Mutating a nanobody against a Fusobacterium RCK domain protein

The target was the RCK N-terminal domain-containing protein from Fusobacterium.

Target sequence: MQEKIKVLTIGDYKDSTLENYFKDNENIEFLELALNENTEKLNNKLSNRNVVFLRSNENNLEKLLEIGKALKEKEIITVTILEEKLVIENKEILEKSFNTIFPVTKKDNVENLLLELLKTIDNIVFGVCYINLD

Starting nanobody, numbered sequentially rather than by an antibody scheme: QVQLVESGGGLVQAGGSLRLSCVVSGSISGTYRMGWYRQAPGKQRELVAAIFRRGTTYYVDSVKGRFTISKDNAKKTVYLQMNSLKPEDTADYFCNLYFYSYGSDAVWGQGTQVTVSS

Computed backbone of the complex, before any changes:
Amino acid sequence: MQEKIKVLTIGDYKDSTLENYFKDNENIEFLELALNENTEKLNNKLSNRNVVFLRSNENNLEKLLEIGKALKEKEIITVTILEEKLVIENKEILEKSFNTIFPVTKKDNVENLLLELLKTIDNIVFGVCYINLD
Amino acid sequence: QVQLVESGGGLVQAGGSLRLSCVVSGSISGTYRMGWYRQAPGKQRELVAAIFRRGTTYYVDSVKGRFTISKDNAKKTVYLQMNSLKPEDTADYFCNLYFYSYGSDAVWGQGTQVTVSS
């Protein structure tokens, strides 16, 4: 399998539901980065063939932006999920760090949306392809 | 509750410098970022520079190397040092404060005019 989806957790973000769901999946790898680390720790695990979903708690937004920008400058596709008003008010800043941002109106929907996005991408890229003409 | 007051605008010749100040009144707690926006006549407001609570900065490409955003936490003041000014920098400049939380809000100042003559 040449291309892989990475889910990069920044800081202490404890939710094992996604990792348990995908634990035997060959296409999705879960990675962690401590707040005092930078992207150099991940040089042997990331390339411009990857799509990286970045997540952190809201207290770590500055670090999330730093890491996203560093990866995007290496031409790695970066994706995140953020609260809708945050996205609207900070669009220009966020665009330096992320290729795609999925806005949500409630924080408790973030992990469910991430789960559904990962399932969908896994099916399209590595499984059955559905063509949506909308 | 929280109010922002800008100052330091004015008329300056191209190549000159100005320093804008934004004083924050009221209590600031939690995670936030402050920024400077500008709006020229007939154009949409655009983000010029931002600074986060812990010091991370952002600049729009057209001002990189010429403008510097900084803050003084003790004075609750954010500065925009504008060097090598060009006529295209002419605009109303607005200070902005944004708090990160569910239901987040932005606070805006009333603006200060910068005019750069050729």
């Amino acid at each position: 399998m040449q291309e892989k989806i990475k889910v990069l957790t920044i800081g202490d973000y404890k939710d094992s539901t996604l990792e348990n769901y995908f634990k035997d999946n060959e296409n999705i790898e879960f990675l962690e980065l401590a707040l005092n680390e930078n992207t150099e720790k991940l040089n042997n695990k990331l390339s411009n063939r990857n799509v990286v979903f970045l997540r952190s708690n809201e207290n770590n937004l500055e670090k999330l932006l730093e890491i996203g920008k560093a990866l995007k400058e290496k031409e790695i596709i970066t994706v995140t999920i953020l609260e809708e008003k945050l996205v609207i008010e900070n669009k220009e800043i966020l665009e330096k760090s992320f290729n795609t941002i999925f806005p949500v109106t409630k924080k408790d929907n973030v992990e469910n949306l991430l789960l559904e996005l990962l399932k969908t991408i896994d099916n399209i890229v590595f499984g059955v392809c559905y063509i949506n003409l909308d | 509750q929280v109010q922002l007051v800008e100052s330091g605008g004015g008329l300056v010749q191209a190549g000159g410098s100005l320093r804008l100040s934004c004083v924050v009144s009221g209590s600031i707690s939690g995670t936030y970022r402050m920024g400077w926006y500008r709006q020229a006549p007939g154009k949409q407001r655009e983000l010029v520079a931002a600074i986060f609570r812990r010091g991370t900065t952002y600049y729009v490409d057209s001002v990189k190397g010429r403008f510097t955003i900084s803050k003084d936490n003790a004075k609750k003041t954010v500065y925009l040092q504008m060097n090598s000014l060009k006529p295209e920098d002419t605009a109303d400049y607005f200070c902005n404060l944004y708090f990160y939380s569910y239901g987040s809000d932005a606070v805006w100042g009333q603006g200060t005019q910068v005019t750069v003559s050729s």

Every structure and binding outcome described here was predicted by computation, and nothing was measured.

In round 1, R54L in CDR2 was predicted to improve binding. Like the arginine, the leucine lay against target Glu62 and hydrogen-bonded to it through the backbone. Binder Gly55 gained a backbone hydrogen bond to the same glutamate, while binder Ser104 lost its bond to target Lys85. The arginine had formed no salt bridge, so its charge was probably dispensable, and the gain may have come from how the loop settled around Glu62. This variant became the parent, the design on which further mutations were made.

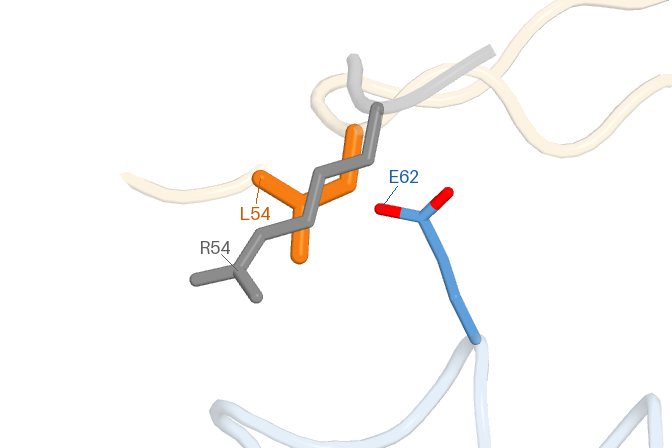
R54L beside target Glu62, with the old side chain in gray, the new one in orange and the target in blue. In every panel, a dashed line is a polar contact in that particular model; the text follows the consensus of the predictions, so the two can differ.

Round 2 tried Y102D in CDR3, and the predicted effect was strongly negative. The tyrosine had rested against target Glu83, Lys106 and Lys107, whereas the aspartate variant could not be placed reliably on the target. Losing the ring or bringing an acid near Glu83 might have hurt in this parent, but without a dependable structure the cause remained open.

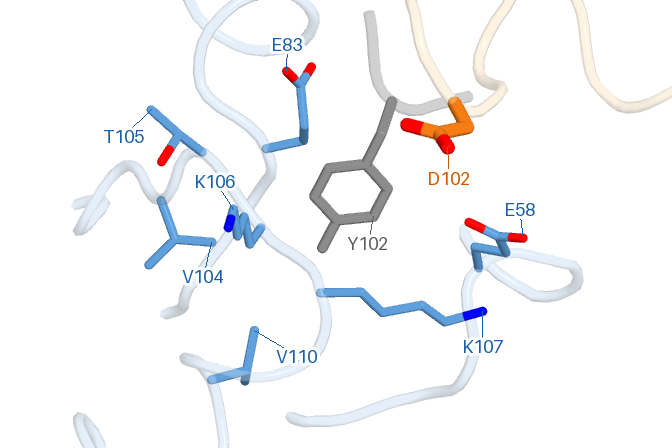
Y102D laid onto the parent's pose, near target Glu83, Lys106 and Lys107.

In round 3, the CDR3 pair D105N/A106P underperformed in silico. Binder Asp105 had formed a salt bridge with target Lys85, which the neutral asparagine only grazed. Ala106 had brushed target Glu89, and the proline made no consistent contact. Binder Tyr100 gained a hydrogen bond to target Asn90, while binder Tyr102 left target Lys106. The lost salt bridge was a plausible cause, though the proline's restriction of the backbone could also have mattered.

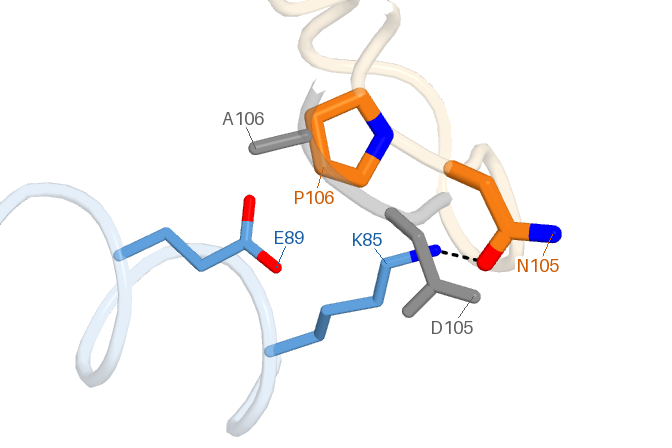
D105N/A106P with target Lys85 and Glu89.

Y58K, in round 4, was computed to be highly unfavorable. This CDR2 tyrosine had covered target Glu92, Ile93 and Lys96, and with lysine there was no trustworthy binding mode. A flexible, charged chain was probably a poor substitute for a ring over Ile93, and it may also have been repelled by Lys96.

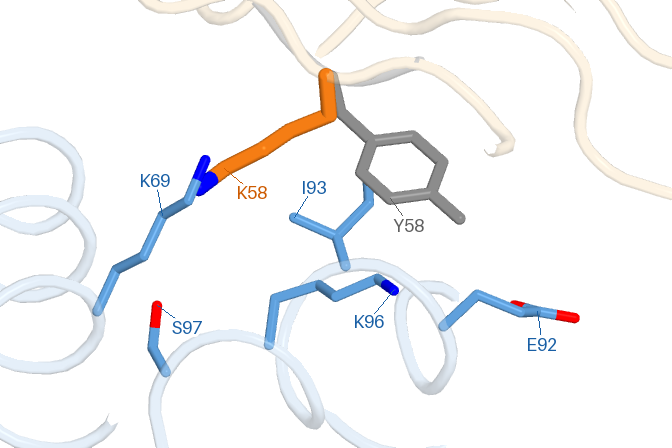
Y58K superimposed on the parent's pose, near target Glu92, Ile93 and Lys96.

Round 5 introduced T56Y in CDR2, which outperformed the parent in silico. The threonine had reached only target Glu62. The tyrosine gave up the side-chain hydrogen bond to that residue but kept the backbone bond and the packing, extended across target Leu65, Glu66 and Lys69, and hydrogen-bonded to target Ser97. This broader coverage of the helical surface apparently outweighed losses in CDR3, where Tyr98 no longer bonded to the backbone of target Leu86 and Tyr102 came off target Lys106. T56Y was carried forward with R54L.

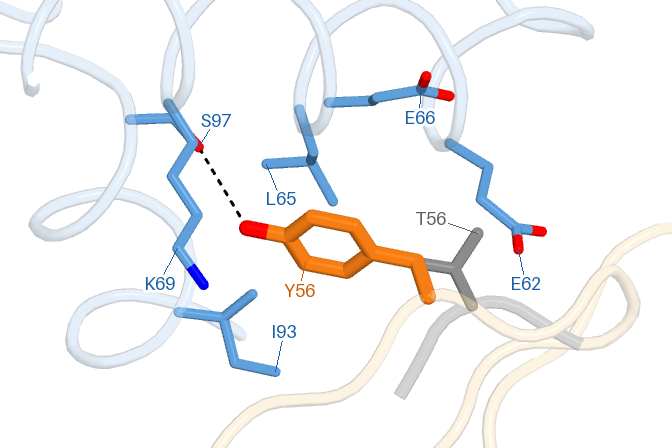
T56Y among target Glu62, Leu65, Glu66, Lys69 and Ser97.

In round 6, Y98L in CDR3 was predicted to be neutral. Leucine leaned on target Glu89 as the tyrosine had, and Arg33 in CDR1 picked up contact with target Ile93. An aliphatic side chain seemed sufficient for the Glu89 contact, but it offered no advantage and the parent kept Tyr98.

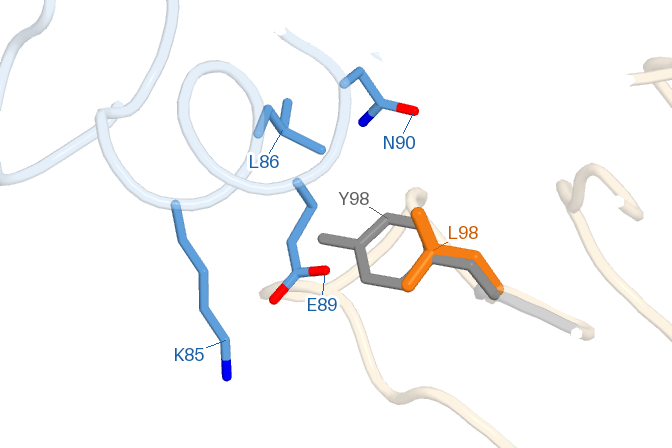
Y98L with target Lys85, Leu86, Glu89 and Asn90.

Round 7 combined Y56I/Y98H and was predicted to impair binding severely. In the parent, Tyr56 had spanned the target helix from Glu62 to Lys69 and Tyr98 had touched target Glu89, but the variant found no convincing position. The shorter, branched isoleucine probably lacked the tyrosine's reach, although its effect could not be separated from that of the histidine.

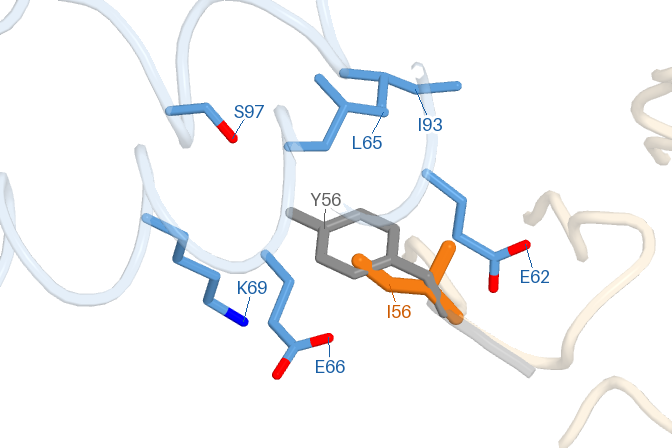
Y56I with target Glu62, Leu65, Glu66, Lys69 and Ser97.

For Y56H in round 8, the predicted effect was strongly negative. Histidine still sat against target Glu62, but it lost the backbone bond to that residue, the packing on target Leu65, Glu66 and Lys69, and the hydrogen bond to target Ser97. The failure of a smaller, more polar ring suggested that tyrosine's length and broad surface mattered more than aromaticity alone.

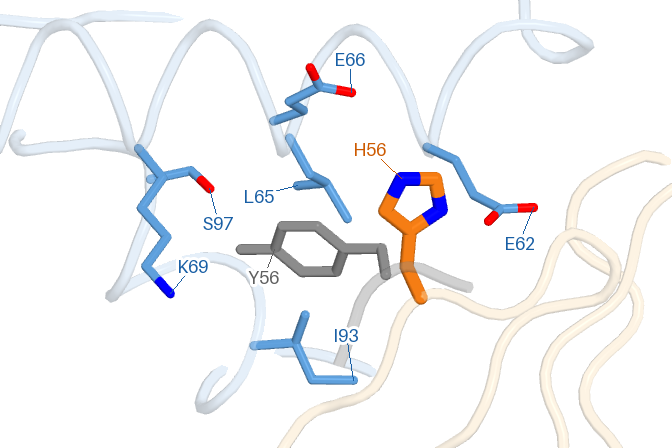
Y56H beside target Glu62, Leu65, Glu66, Lys69 and Ser97.

In round 9, R53L in CDR2 underperformed by a wide margin in silico. The arginine had made only glancing contact with target Glu62, yet the leucine variant had no reliable placement. So slight a contact did not explain the loss. Position 53 may have needed a positive or polar side chain, either to complement the acidic surface nearby or to support the loop's shape.

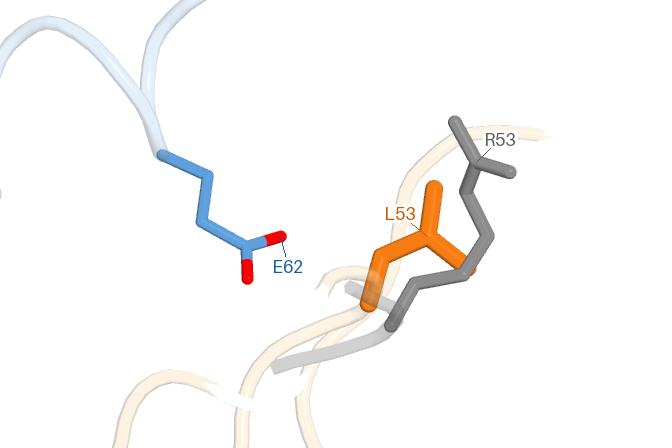
R53L laid onto the parent's pose, beside target Glu62.

Round 10 tested L54S/Y58F, which was computed to be very unfavorable. Phenylalanine preserved the tyrosine's contacts with target Glu92, Ile93 and Lys96. Serine kept the backbone bond to target Glu62 and replaced leucine's packing with a side-chain hydrogen bond. However, binder Gly55 and Tyr56 lost their backbone bonds to Glu62, and Tyr56 slipped off target Leu65. New framework contacts, from Tyr37 to the backbone of target Glu89 and from Leu47 to target Glu92, did not compensate. A loosened hold on Glu62 seemed the likeliest explanation, though this round could not assign it to either mutation.

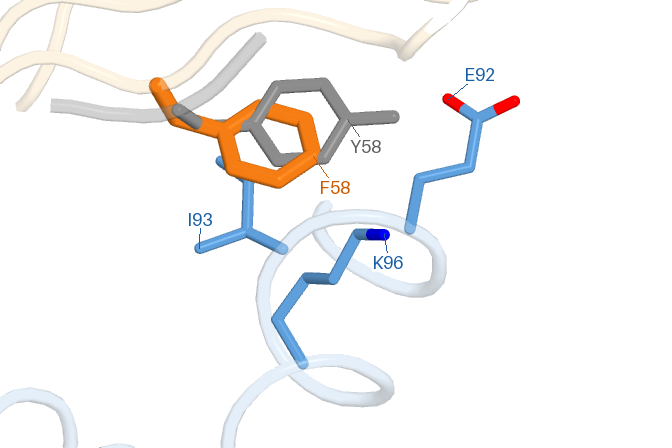
Y58F against target Glu92, Ile93 and Lys96.

With R53K/Y102D in round 11, the predicted effect was positive. Lysine kept the positive charge and skimmed target Glu62 just as arginine had. Neither tyrosine nor aspartate at 102 held a steady contact, and the only gain was binder Arg33 packing against target Ile93. The contacts did not clearly account for the improvement, and neither mutation could be credited alone. Tyr102 had disengaged from the target since round 2, which may explain why the aspartate was now tolerated. Both mutations entered the parent.

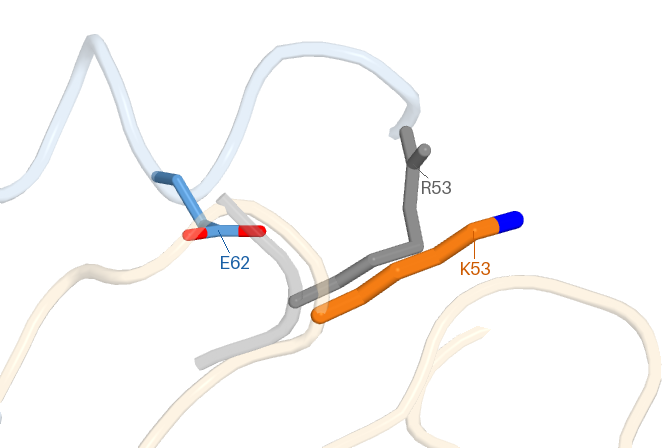
R53K beside target Glu62.

Round 12 made L54S alone, and it was predicted to impair binding. Serine again traded packing on target Glu62 for a side-chain hydrogen bond. Binder Gly55 and Tyr56 again lost their backbone bonds to that glutamate, and Tyr56 also stopped packing against it. Binder Tyr100 gained a hydrogen bond to Glu62, and the backbone of binder Ser101 gained one to target Lys107. Serine was thus enough to disturb the modelled CDR2 network, perhaps because its hydroxyl competed with the backbone for the carboxylate.

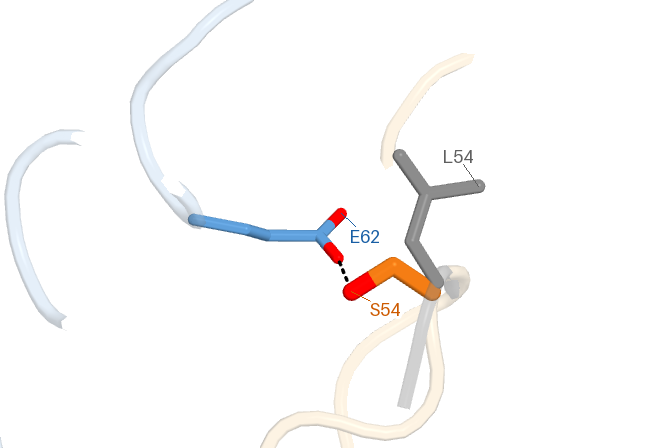
L54S beside target Glu62.

In round 13, G55F/A106W was computed to be strongly unfavorable. The backbone of Gly55 had bonded to target Glu62 and Ala106 had scarcely reached target Glu89, but with both enlarged the nanobody could not be positioned with confidence. The CDR2 turn may have needed glycine's conformational freedom, or either ring may have been too bulky.

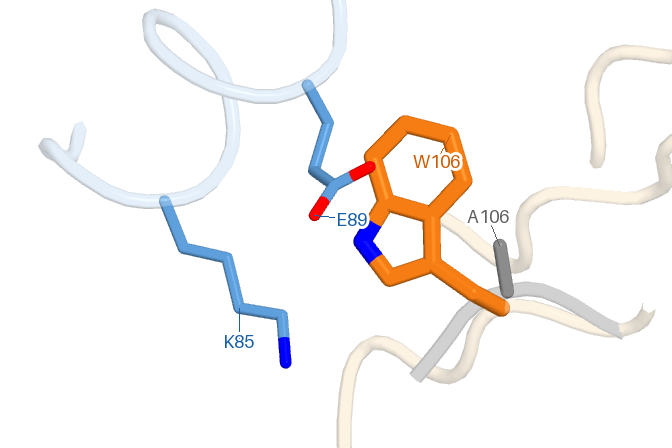
A106W superimposed on the parent's pose, near target Lys85 and Glu89.

S101G, in round 14, left predicted binding essentially unchanged. This CDR3 serine had lightly touched target Glu58 and Lys107, and the glycine formed a backbone hydrogen bond to Glu58. A like-charge approach between binder Lys64 and target Lys96 also disappeared. Neither change translated into a net gain, so Ser101 stayed.

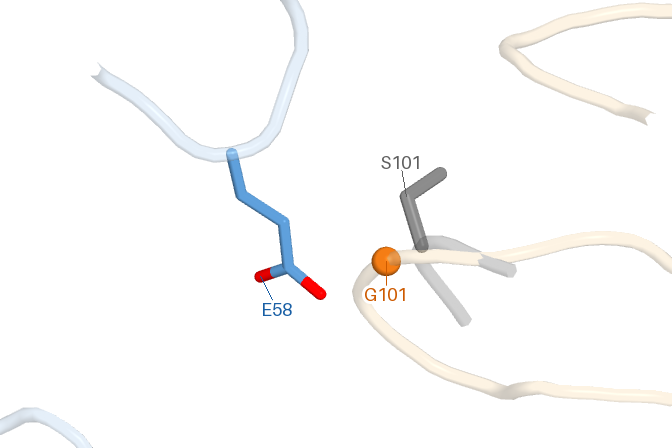
S101G beside target Glu58.

Round 15 repeated Y98L on the current parent, and the two performed about equally in silico. Leucine again took over the contact with target Glu89, this time with no changes elsewhere. This supported the view that the position needed neither the ring nor the hydroxyl. The mutation was not retained.

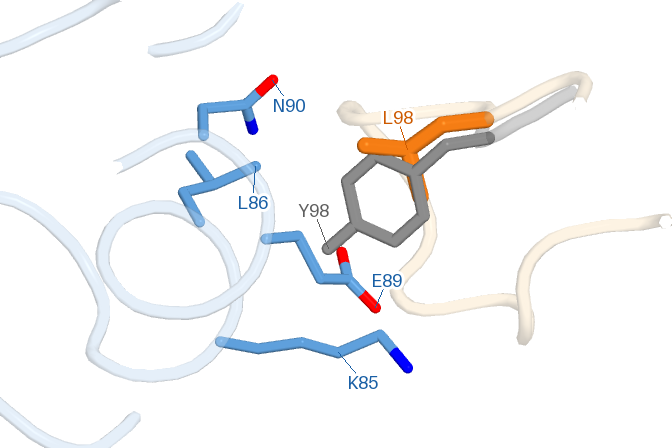
Y98L near target Lys85, Leu86, Glu89 and Asn90.

In round 16, the reversion L54R was computed to be neutral. Arginine reproduced leucine's backbone bond and packing with target Glu62. Binder Arg33 lost contact with target Ile93 and binder Tyr100 with target Leu86, while binder Lys64 no longer sat close to target Lys96. Leucine's advantage in round 1 therefore seemed to depend on the surrounding sequence. What leucine and arginine shared, and serine lacked, was enough aliphatic surface to lie against the glutamate. The parent kept Leu54.

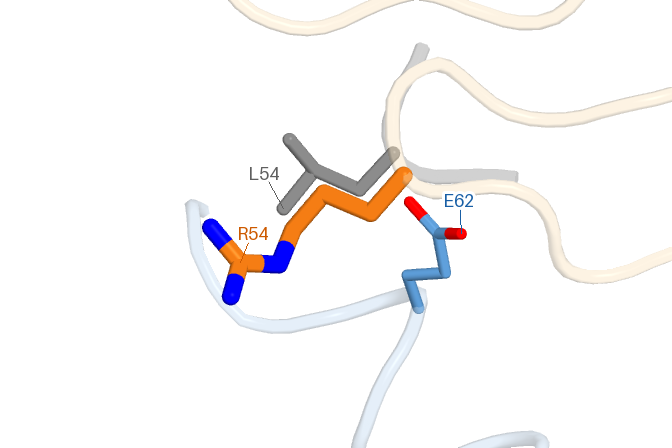
L54R beside target Glu62.

Round 17 tried A50V in CDR2, which underperformed in silico. Alanine had only just reached target Ile93, and valine packed against it more fully. However, binder Tyr100 lost target Leu86 and the salt bridge from binder Asp105 to target Lys85 broke, although the like-charge approach of binder Lys64 to target Lys96 was relieved. The extra bulk may have shifted the nanobody enough to loosen CDR3.

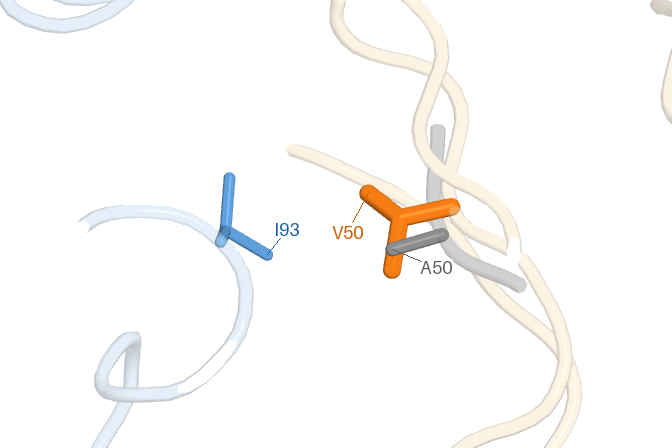
A50V beside target Ile93.

The best design overall was the parent established in round 11. It carried R53K/R54L/T56Y/Y102D, far outperformed the starting nanobody in silico, and had a confidently predicted interface.

Final sequence: QVQLVESGGGLVQAGGSLRLSCVVSGSISGTYRMGWYRQAPGKQRELVAAIFKLGYTYYVDSVKGRFTISKDNAKKTVYLQMNSLKPEDTADYFCNLYFYSDGSDAVWGQGTQVTVSS

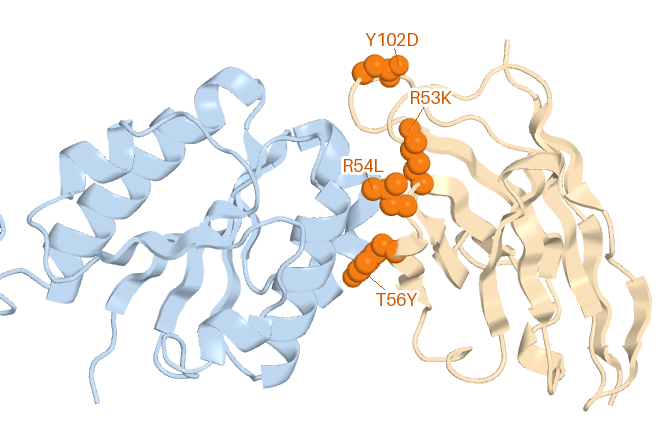
The whole final complex, with the target in pale blue, the binder in pale orange and the side chains that differ from the start as orange spheres.

The predictions favored a binder that held target Glu62 with the backbone of CDR2 residues 54 to 56. That arrangement went with leucine or arginine at 54, glycine at 55, and a tyrosine at 56 that extended over target Leu65 and Glu66. Position 53 accepted arginine or lysine, despite its minimal contact. Around target Ile93, the final model placed binder Arg33, Leu47, Phe52 and the aromatic ring of Tyr58, with a small alanine preferred at 50. In CDR3, Tyr100 covered target Leu61 and Leu86, and either tyrosine or leucine served at 98 against target Glu89. Acidic side chains met the target's lysines, binder Asp61 pairing with Lys96 and binder Asp105 with Lys85, which also bonded to the backbone of binder Gly103.

The predictions disfavored leucine at 53, serine at 54, histidine at 56, lysine at 58 and valine at 50, as well as aspartate at 102 while the tyrosine there still touched the target. D105N/A106P, Y56I/Y98H, L54S/Y58F and G55F/A106W were disfavored as pairs. Across these models, a new local contact did not pay when it came at the expense of the backbone hold on target Glu62 or the salt bridge to target Lys85.